# Antibody Fv variants against a DUF3892 domain-containing protein

The target was a DUF3892 domain-containing protein from Limimaricola: MQKTIQIKCIRRANHWKPRGSISHVGGGSLANRWKLELDEVIQKIESRDCMFFVNVGSDPVAVKVAVDREGTKYIKTVADGDFPTHLLNLPECP

Starting Fv, numbered sequentially along each chain: VH: QVQLVQSGAEVKKPGASVKVSCKGSGYTFTDDPIHWVRQAPGQRLEWIGEIDPNNGETRYNQKFKGRVTLTVDISASTAYMELSSLRSEDTAVYYCARLDLLEDEDEIWGQGTLVTVSS VL: DVVMTQSPLSLPVTPGEPASISCRSSQSVPEFFGISLLNWYLQKPGQSPQLLIYGGSNRASGVPDRFSGSGSGTDFTLKISRVEAEDVGVYYCMQSRKGLFTFGQGTKVEIK

The two are predicted to dock like this:
Amino acid sequence: MQKTIQIKCIRRANHWKPRGSISHVGGGSLANRWKLELDEVIQKIESRDCMFFVNVGSDPVAVKVAVDREGTKYIKTVADGDFPTHLLNLPECP
Amino acid sequence: QVQLVQSGAEVKKPGASVKVSCKGSGYTFTDDPIHWVRQAPGQRLEWIGEIDPNNGETRYNQKFKGRVTLTVDISASTAYMELSSLRSEDTAVYYCARLDLLEDEDEIWGQGTLVTVSS
Amino acid sequence: DVVMTQSPLSLPVTPGEPASISCRSSQSVPEFFGISLLNWYLQKPGQSPQLLIYGGSNRASGVPDRFSGSGSGTDFTLKISRVEAEDVGVYYCMQSRKGLFTFGQGTKVEIK
Repeated sequence: MQKTIQIKCIRRANHWKPRGSISHVGGGSLANRWKLELDEVIQKIESRDCMFFVNVGSDPVAVKVAVDREGTKYIKTVADGDFPTHLLNLPECP
Repeated sequence: QVQLVQSGAEVKKPGASVKVSCKGSGYTFTDDPIHWVRQAPGQRLEWIGEIDPNNGETRYNQKFKGRVTLTVDISASTAYMELSSLRSEDTAVYYCARLDLLEDEDEIWGQGTLVTVSS
Repeated sequence: DVVMTQSPLSLPVTPGEPASISCRSSQSVPEFFGISLLNWYLQKPGQSPQLLIYGGSNRASGVPDRFSGSGSGTDFTLKISRVEAEDVGVYYCMQSRKGLFTFGQGTKVEIK
């Protein structure tokens, strides 16, 4: 079965596209921090190796791959509209 | 070491307030919500509420009807629980914790703070 | 307003024997992609609670394989295949529903 992984932080790209502003995500404990580039996250979701989620309050919400009008892949939660609001509300990764 | 360290025991009279502190160390304090749970002598664990240190948002167990206030001081990596209008039924050990439902991440509980409410 | 009901509330056991603890929820426990938002805890005498099982059936790190969790919906079970002396304490189930957390009454396991 897919491994479930919580995203706890993001790193923003210096980028003009509002949907593609996330360059990395991260999580884990202080002792075992991890950080992945967006392309790695997308690959893991699409290959079904992992299920990523964020907590909204204490409710887990799945992360999915989406495609913008230009055909560029990004990530958002299943509860987001066109803009990845729940991810963008996460703190910056150290 | 990831730790949650709580303030010491308190003895209070009915009608007073108590403020318990919970200092996190060994991790980034804003990573996870801090939960508060209490346990009266011989009784079950009872969830009080949570606070997200990242944005200050709170959720409370309705039972406490506005008597509880959760706050954080990010610069001190410390969460606080204040319980007002104390009654003898509020005598309990109060824990802070980081709770986890879907991952085998470090779920951490503080050592507990005994609050005794007596006349 | 979720009610979590454990049975039995007191469970005297002989070391080496199996033990089983039931947890029933008044409403179906939420699932996240088939994973129930339900944990089991052990509180040993004089200690803070410790996580045993998360997500209905996943053992937390360092928890012996004699502990197993199962169930779905409203009915969940914690099993200890062979009770050891260090397993004494109070066992709690806990669920999360819409970010609100509810514990069962606890099951006190003790050596008879």

All structures and effects described here were computed, and none was confirmed by experiment.

## Light-chain aromatics and the surroundings of target Lys8

The first mutant carried aspartate in place of light-chain Phe32, and predicted affinity worsened. In CDR-L1, the phenylalanine had rested against target Phe53, Pro60, Val61 and Ala62, whereas the mutant could not be placed reliably on the target. A small, charged side chain was probably a poor substitute on this hydrophobic patch, and Phe32 was retained.

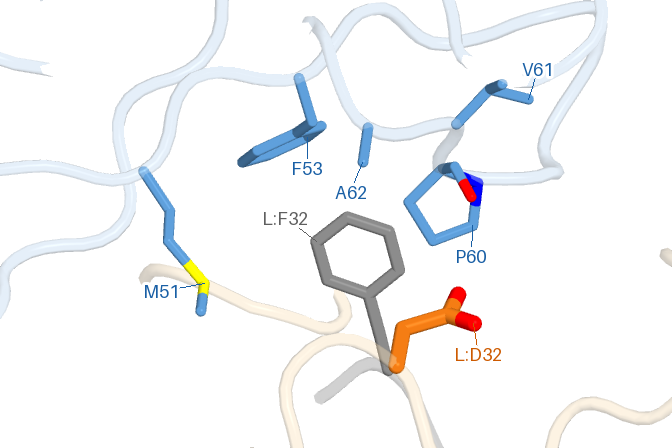
Aspartate (orange) in place of light-chain Phe32 (gray), with target Met51, Phe53, Pro60, Val61 and Ala62 (blue). In every panel, a dashed line is a polar contact in that particular model; only those that persist from model to model count as bonds in the text.

With phenylalanine in place of heavy-chain Asp31, predicted affinity rose greatly over that of the starting design. This CDR-H1 position exchanged a salt bridge to target Arg33 for packing against target Lys8, Cys9 and Pro91, and light-chain Phe32 additionally reached target Met51. Covering nonpolar surface with a ring was apparently worth more than the ion pair. The swap was carried forward.

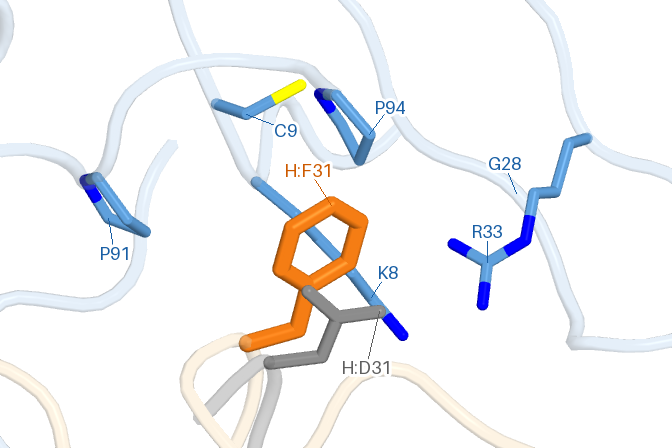
Phenylalanine in place of heavy-chain Asp31, with target Lys8, Cys9, Arg33 and Pro91.

When aspartate stood in place of heavy-chain Arg98, the modelled hold on the target loosened. The CDR-H3 arginine had lain near the like charge of target Lys8, while aspartate made no consistent contact. Heavy-chain Glu105 gained a salt bridge to that lysine and heavy-chain Phe31 met target Arg33, but heavy-chain Thr28 and Asn54 lost their respective hydrogen bonds to target Arg33 and the Asn89 backbone. Arg98 may have supported the surrounding loops despite the repulsion, and it was kept.

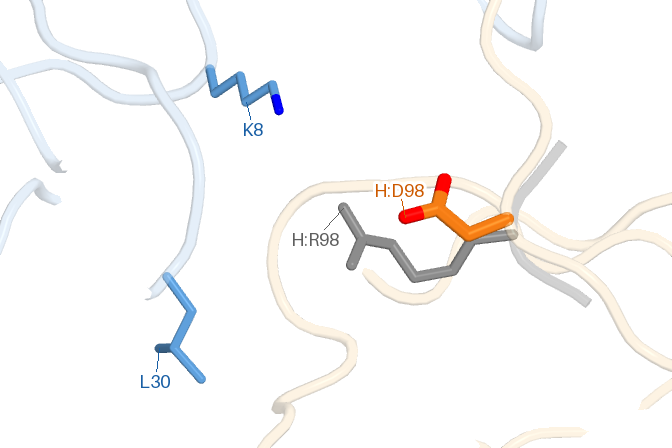
Aspartate in place of heavy-chain Arg98, with target Lys8 and Leu30.

Another mutant carried tyrosine in place of light-chain Phe101, and predicted affinity worsened sharply. The CDR-L3 phenylalanine had lain against target Ser58, and with tyrosine no dependable binding arrangement emerged. The site possibly lacked room for an added hydroxyl, although the contacts did not establish this. The swap was discarded.

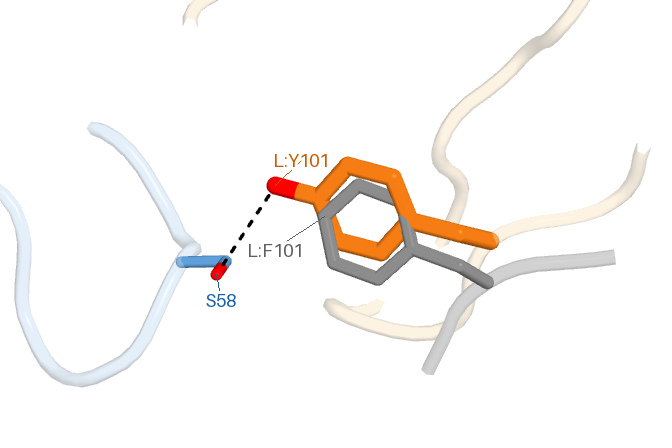
Tyrosine in place of light-chain Phe101, with target Ser58.

With methionine in place of heavy-chain Asp100, computed affinity increased relative to the best design so far. Neither residue offered much direct contact from CDR-H3: aspartate grazed target Gln6, and methionine grazed target Lys8. However, heavy-chain His35 gained a hydrogen bond to target Ser58, and heavy-chain Glu103 a salt bridge to target Lys8. The benefit was therefore probably indirect, perhaps through a resettling of the loop. Met100 was carried forward.

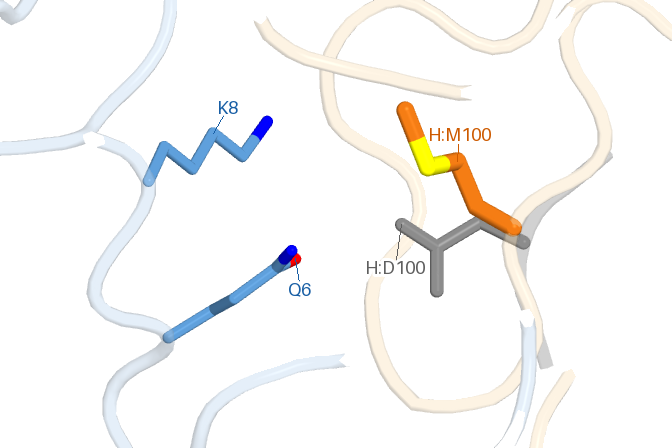
Methionine in place of heavy-chain Asp100, with target Gln6 and Lys8.

## CDR-L3 and the heavy-chain loops

When histidine stood in place of light-chain Ser96, the predicted hold stayed about the same. Serine had made no persistent contact, whereas histidine lay against target Ser58 and Asp59 and hydrogen-bonded to the latter. The cost of removing water from these polar groups may have cancelled the gain. Ser96 was retained.

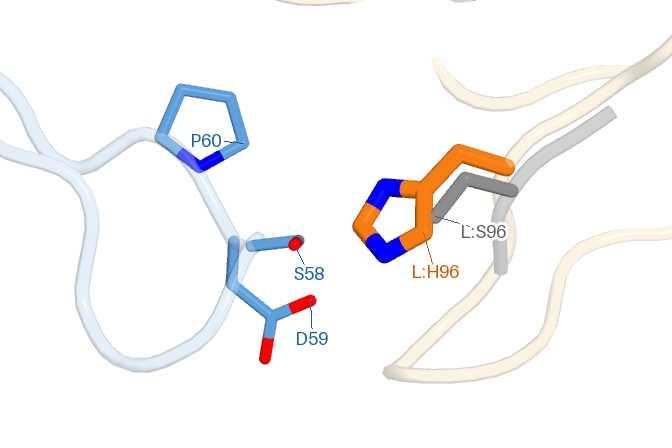
Histidine in place of light-chain Ser96, with target Ser58, Asp59 and Pro60.

Tryptophan was next introduced in place of heavy-chain Tyr27, and predicted affinity was essentially maintained. Both rings were marginal to the interface, with tyrosine brushing target Arg33 and tryptophan brushing target Leu30. Target Asp59 lost a salt bridge with heavy-chain Arg59 and a hydrogen bond with the light-chain Gly99 backbone, at no evident net cost. The swap was not adopted.

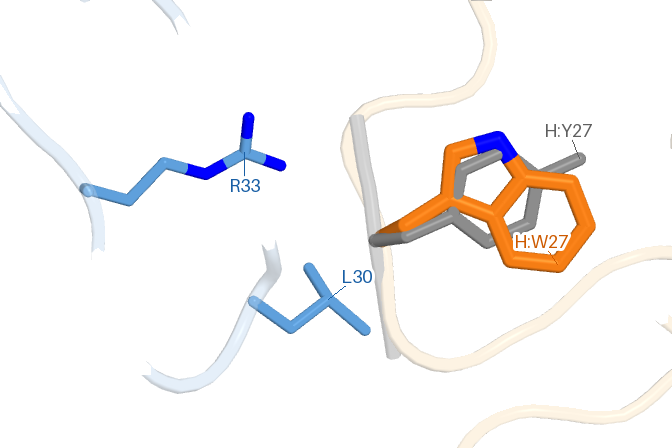
Tryptophan in place of heavy-chain Tyr27, with target Leu30 and Arg33.

With threonine in place of heavy-chain Glu103, predicted affinity exceeded that of the best design so far. Glutamate had formed a salt bridge with target Lys8, while threonine settled against target Phe53. Heavy-chain Glu105 took over the bridge and packed along the lysine, and heavy-chain Asp32 gained a hydrogen bond to target Gln6. A small, neutral residue thus seemed to suit the aromatic surface while letting a neighbour pair with the charge. Thr103 was carried forward.

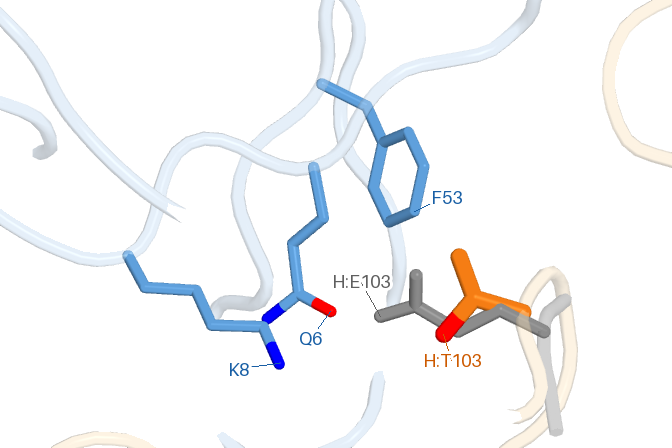
Threonine in place of heavy-chain Glu103, with target Gln6, Lys8 and Phe53.

When glutamate stood in place of heavy-chain Asp32, the modelled hold changed little. The longer acid preserved the hydrogen bond to target Gln6 and the salt bridge to target Lys8. It no longer packed against that lysine, but heavy-chain Arg98 also ceased to sit near it. Either carboxylate appeared adequate, and Asp32 was kept.

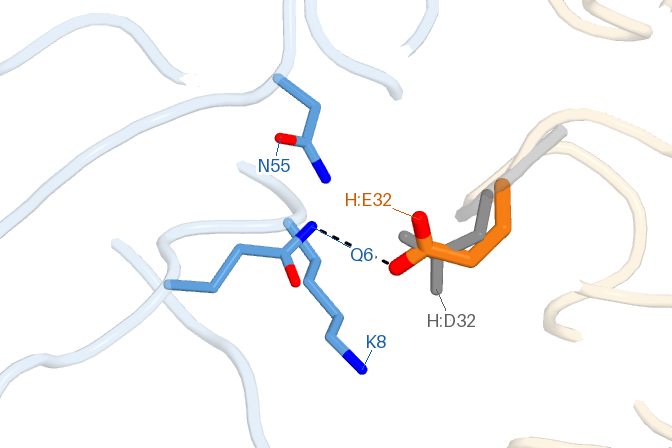
Glutamate in place of heavy-chain Asp32, with target Gln6, Lys8 and Asn55.

A further mutant carried valine in place of heavy-chain Gly26, and computed affinity remained similar. Glycine had only skimmed target Leu30, and valine found no lasting partner. Heavy-chain Tyr27 reached target Pro94 and heavy-chain Arg98 was no longer close to target Lys8, while heavy-chain Asn54 lost its hydrogen bond to the target Asn89 backbone. These shifts may have balanced out, and Gly26 stayed.

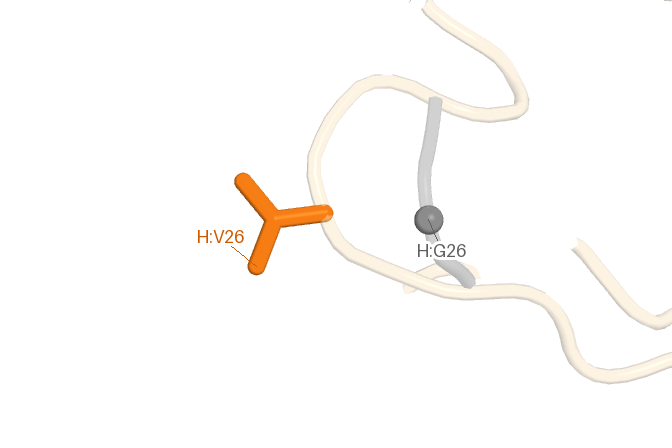
Valine in place of heavy-chain Gly26, with the earlier binder superimposed on the new pose and no target residue near enough to draw.

## Heavy-chain contacts with target Phe53, Lys8 and Arg33

With phenylalanine in place of heavy-chain Leu102, predicted affinity fell below that of the best design so far. Both side chains contacted target Phe53 and Pro60. However, heavy-chain Asp32 lost its hydrogen bond to target Gln6, and heavy-chain Thr103 and Glu105 lost their packing against target Phe53 and Lys8, respectively. The bulkier ring probably displaced its neighbours, and Leu102 was retained.

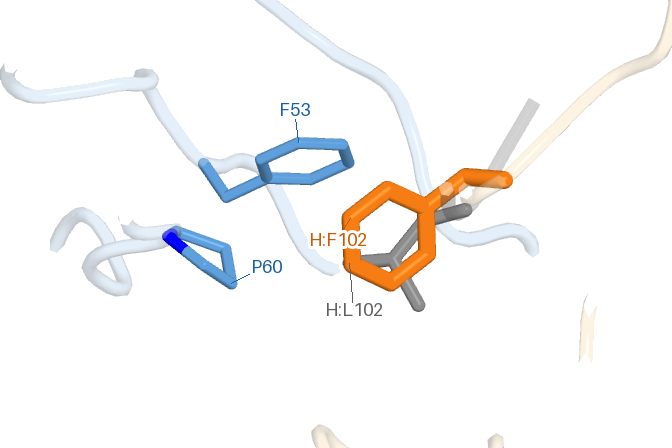
Phenylalanine in place of heavy-chain Leu102, with target Phe53 and Pro60.

When tyrosine stood in place of heavy-chain Thr28, the expected hold was about the same. The ring turned glancing contacts with target Arg33 and Pro94 into fuller packing, and light-chain Phe32 gained contact with target Thr4. The contacts did not explain why this brought no clear benefit. The swap was set aside.

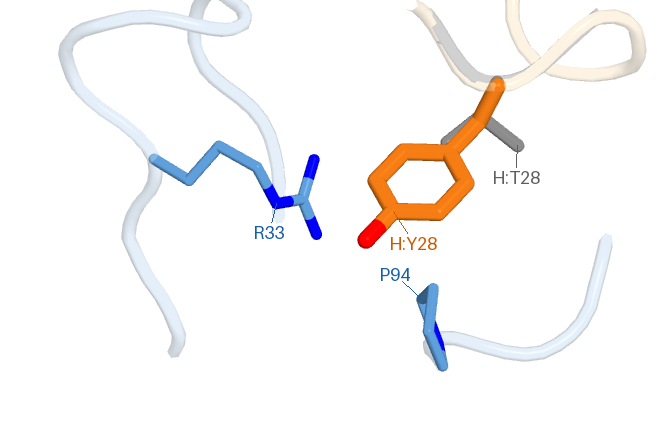
Tyrosine in place of heavy-chain Thr28, with target Arg33 and Pro94.

Glutamine was then introduced in place of heavy-chain Glu105, and predicted affinity worsened. Glutamate had fitted against target Lys8, Gly28 and Ser29 and formed a salt bridge with the lysine, whereas glutamine touched them only lightly. Heavy-chain Asp106 also lost its hydrogen bond to the target Leu30 backbone. Since the swap largely preserved size, the negative charge was the likely anchor for this stretch of CDR-H3. Glu105 was kept.

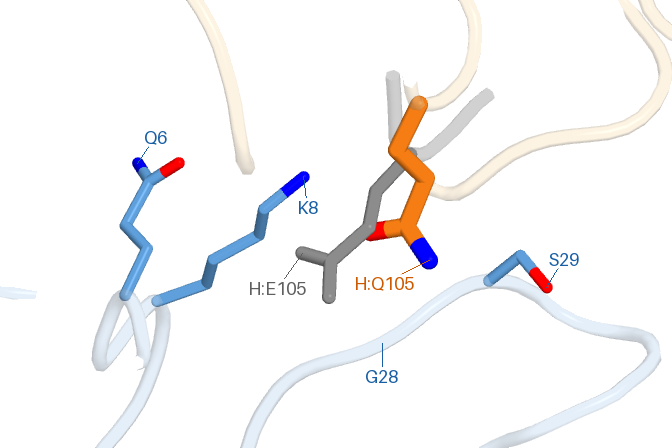
Glutamine in place of heavy-chain Glu105, with target Gln6, Lys8, Gly28 and Ser29.

With aspartate in place of heavy-chain Thr103, computed affinity decreased against the best design so far. The contact with target Phe53 disappeared without a stable replacement. Heavy-chain Val2 and Glu105 lost their packing against target Leu30 and Lys8, respectively, and heavy-chain Asp32 lost its hydrogen bond to target Gln6. Both acids examined here fared worse than threonine, suggesting that a carboxylate was poorly suited beside the aromatic ring. Thr103 stayed.

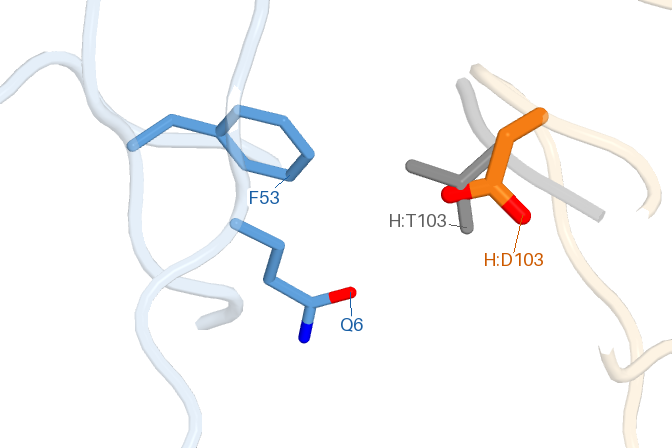
Aspartate in place of heavy-chain Thr103, with target Gln6 and Phe53.

When aspartate stood in place of heavy-chain Thr28, the predicted hold was largely unchanged. Faint contacts with target Arg33 and Pro94 gave way to a salt bridge with the arginine, while heavy-chain Thr103 lost its packing against target Phe53. Together with the tyrosine mutant, this suggested a tolerant position where added contacts yielded little net gain. Thr28 was retained.

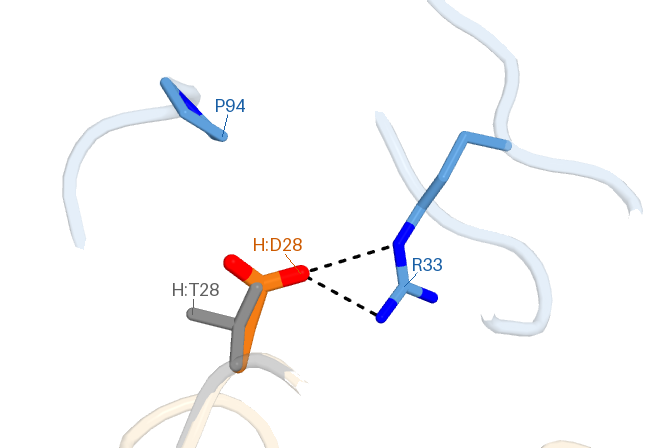
Aspartate in place of heavy-chain Thr28, with target Arg33 and Pro94.

## The whole interface

The best design overall combined phenylalanine in place of Asp31, methionine in place of Asp100 and threonine in place of Glu103, all in the heavy chain. Its interface was modelled with confidence, and its predicted binding was far better than that of the starting Fv.

Its sequence was: VH: QVQLVQSGAEVKKPGASVKVSCKGSGYTFTFDPIHWVRQAPGQRLEWIGEIDPNNGETRYNQKFKGRVTLTVDISASTAYMELSSLRSEDTAVYYCARLMLLTDEDEIWGQGTLVTVSS VL: DVVMTQSPLSLPVTPGEPASISCRSSQSVPEFFGISLLNWYLQKPGQSPQLLIYGGSNRASGVPDRFSGSGSGTDFTLKISRVEAEDVGVYYCMQSRKGLFTFGQGTKVEIK

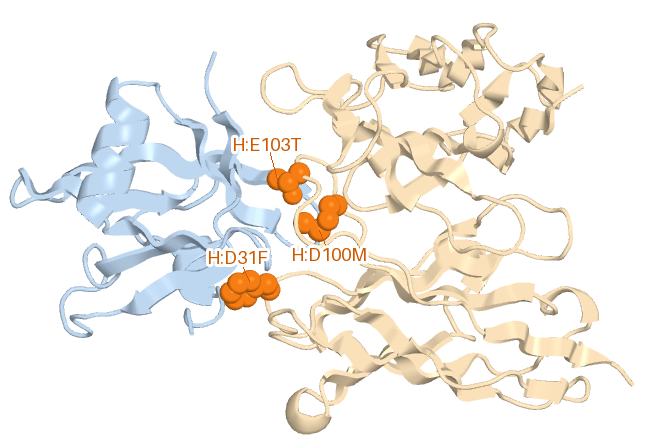
The final complex, with the target in pale blue, the binder in pale orange and the side chains that differ from the start as orange spheres.

The predictions favored nonpolar cover for the target surface formed by Met51, Phe53 and Pro60 to Ala62. This came from light-chain Phe32, Phe33 and Leu37, together with an aliphatic heavy-chain Leu102 and a small, neutral heavy-chain Thr103. Around target Lys8, they favored an aromatic ring at heavy-chain position 31, acids at positions 32 and 105, and methionine over aspartate at position 100. Target Ser58 was met by light-chain Phe101 and by hydrogen bonds from heavy-chain His35 and Glu50, while heavy-chain Arg59 and Asp106 paired with target Asp59 and Arg33, respectively.

The swaps at heavy-chain positions 26 to 28 and light-chain position 96 offered no clear predicted advantage. The predictions argued against aspartate at light-chain position 32 or heavy-chain positions 98 and 103, against enlarging light-chain Phe101 to tyrosine or heavy-chain Leu102 to phenylalanine, and against removing the charge of heavy-chain Glu105.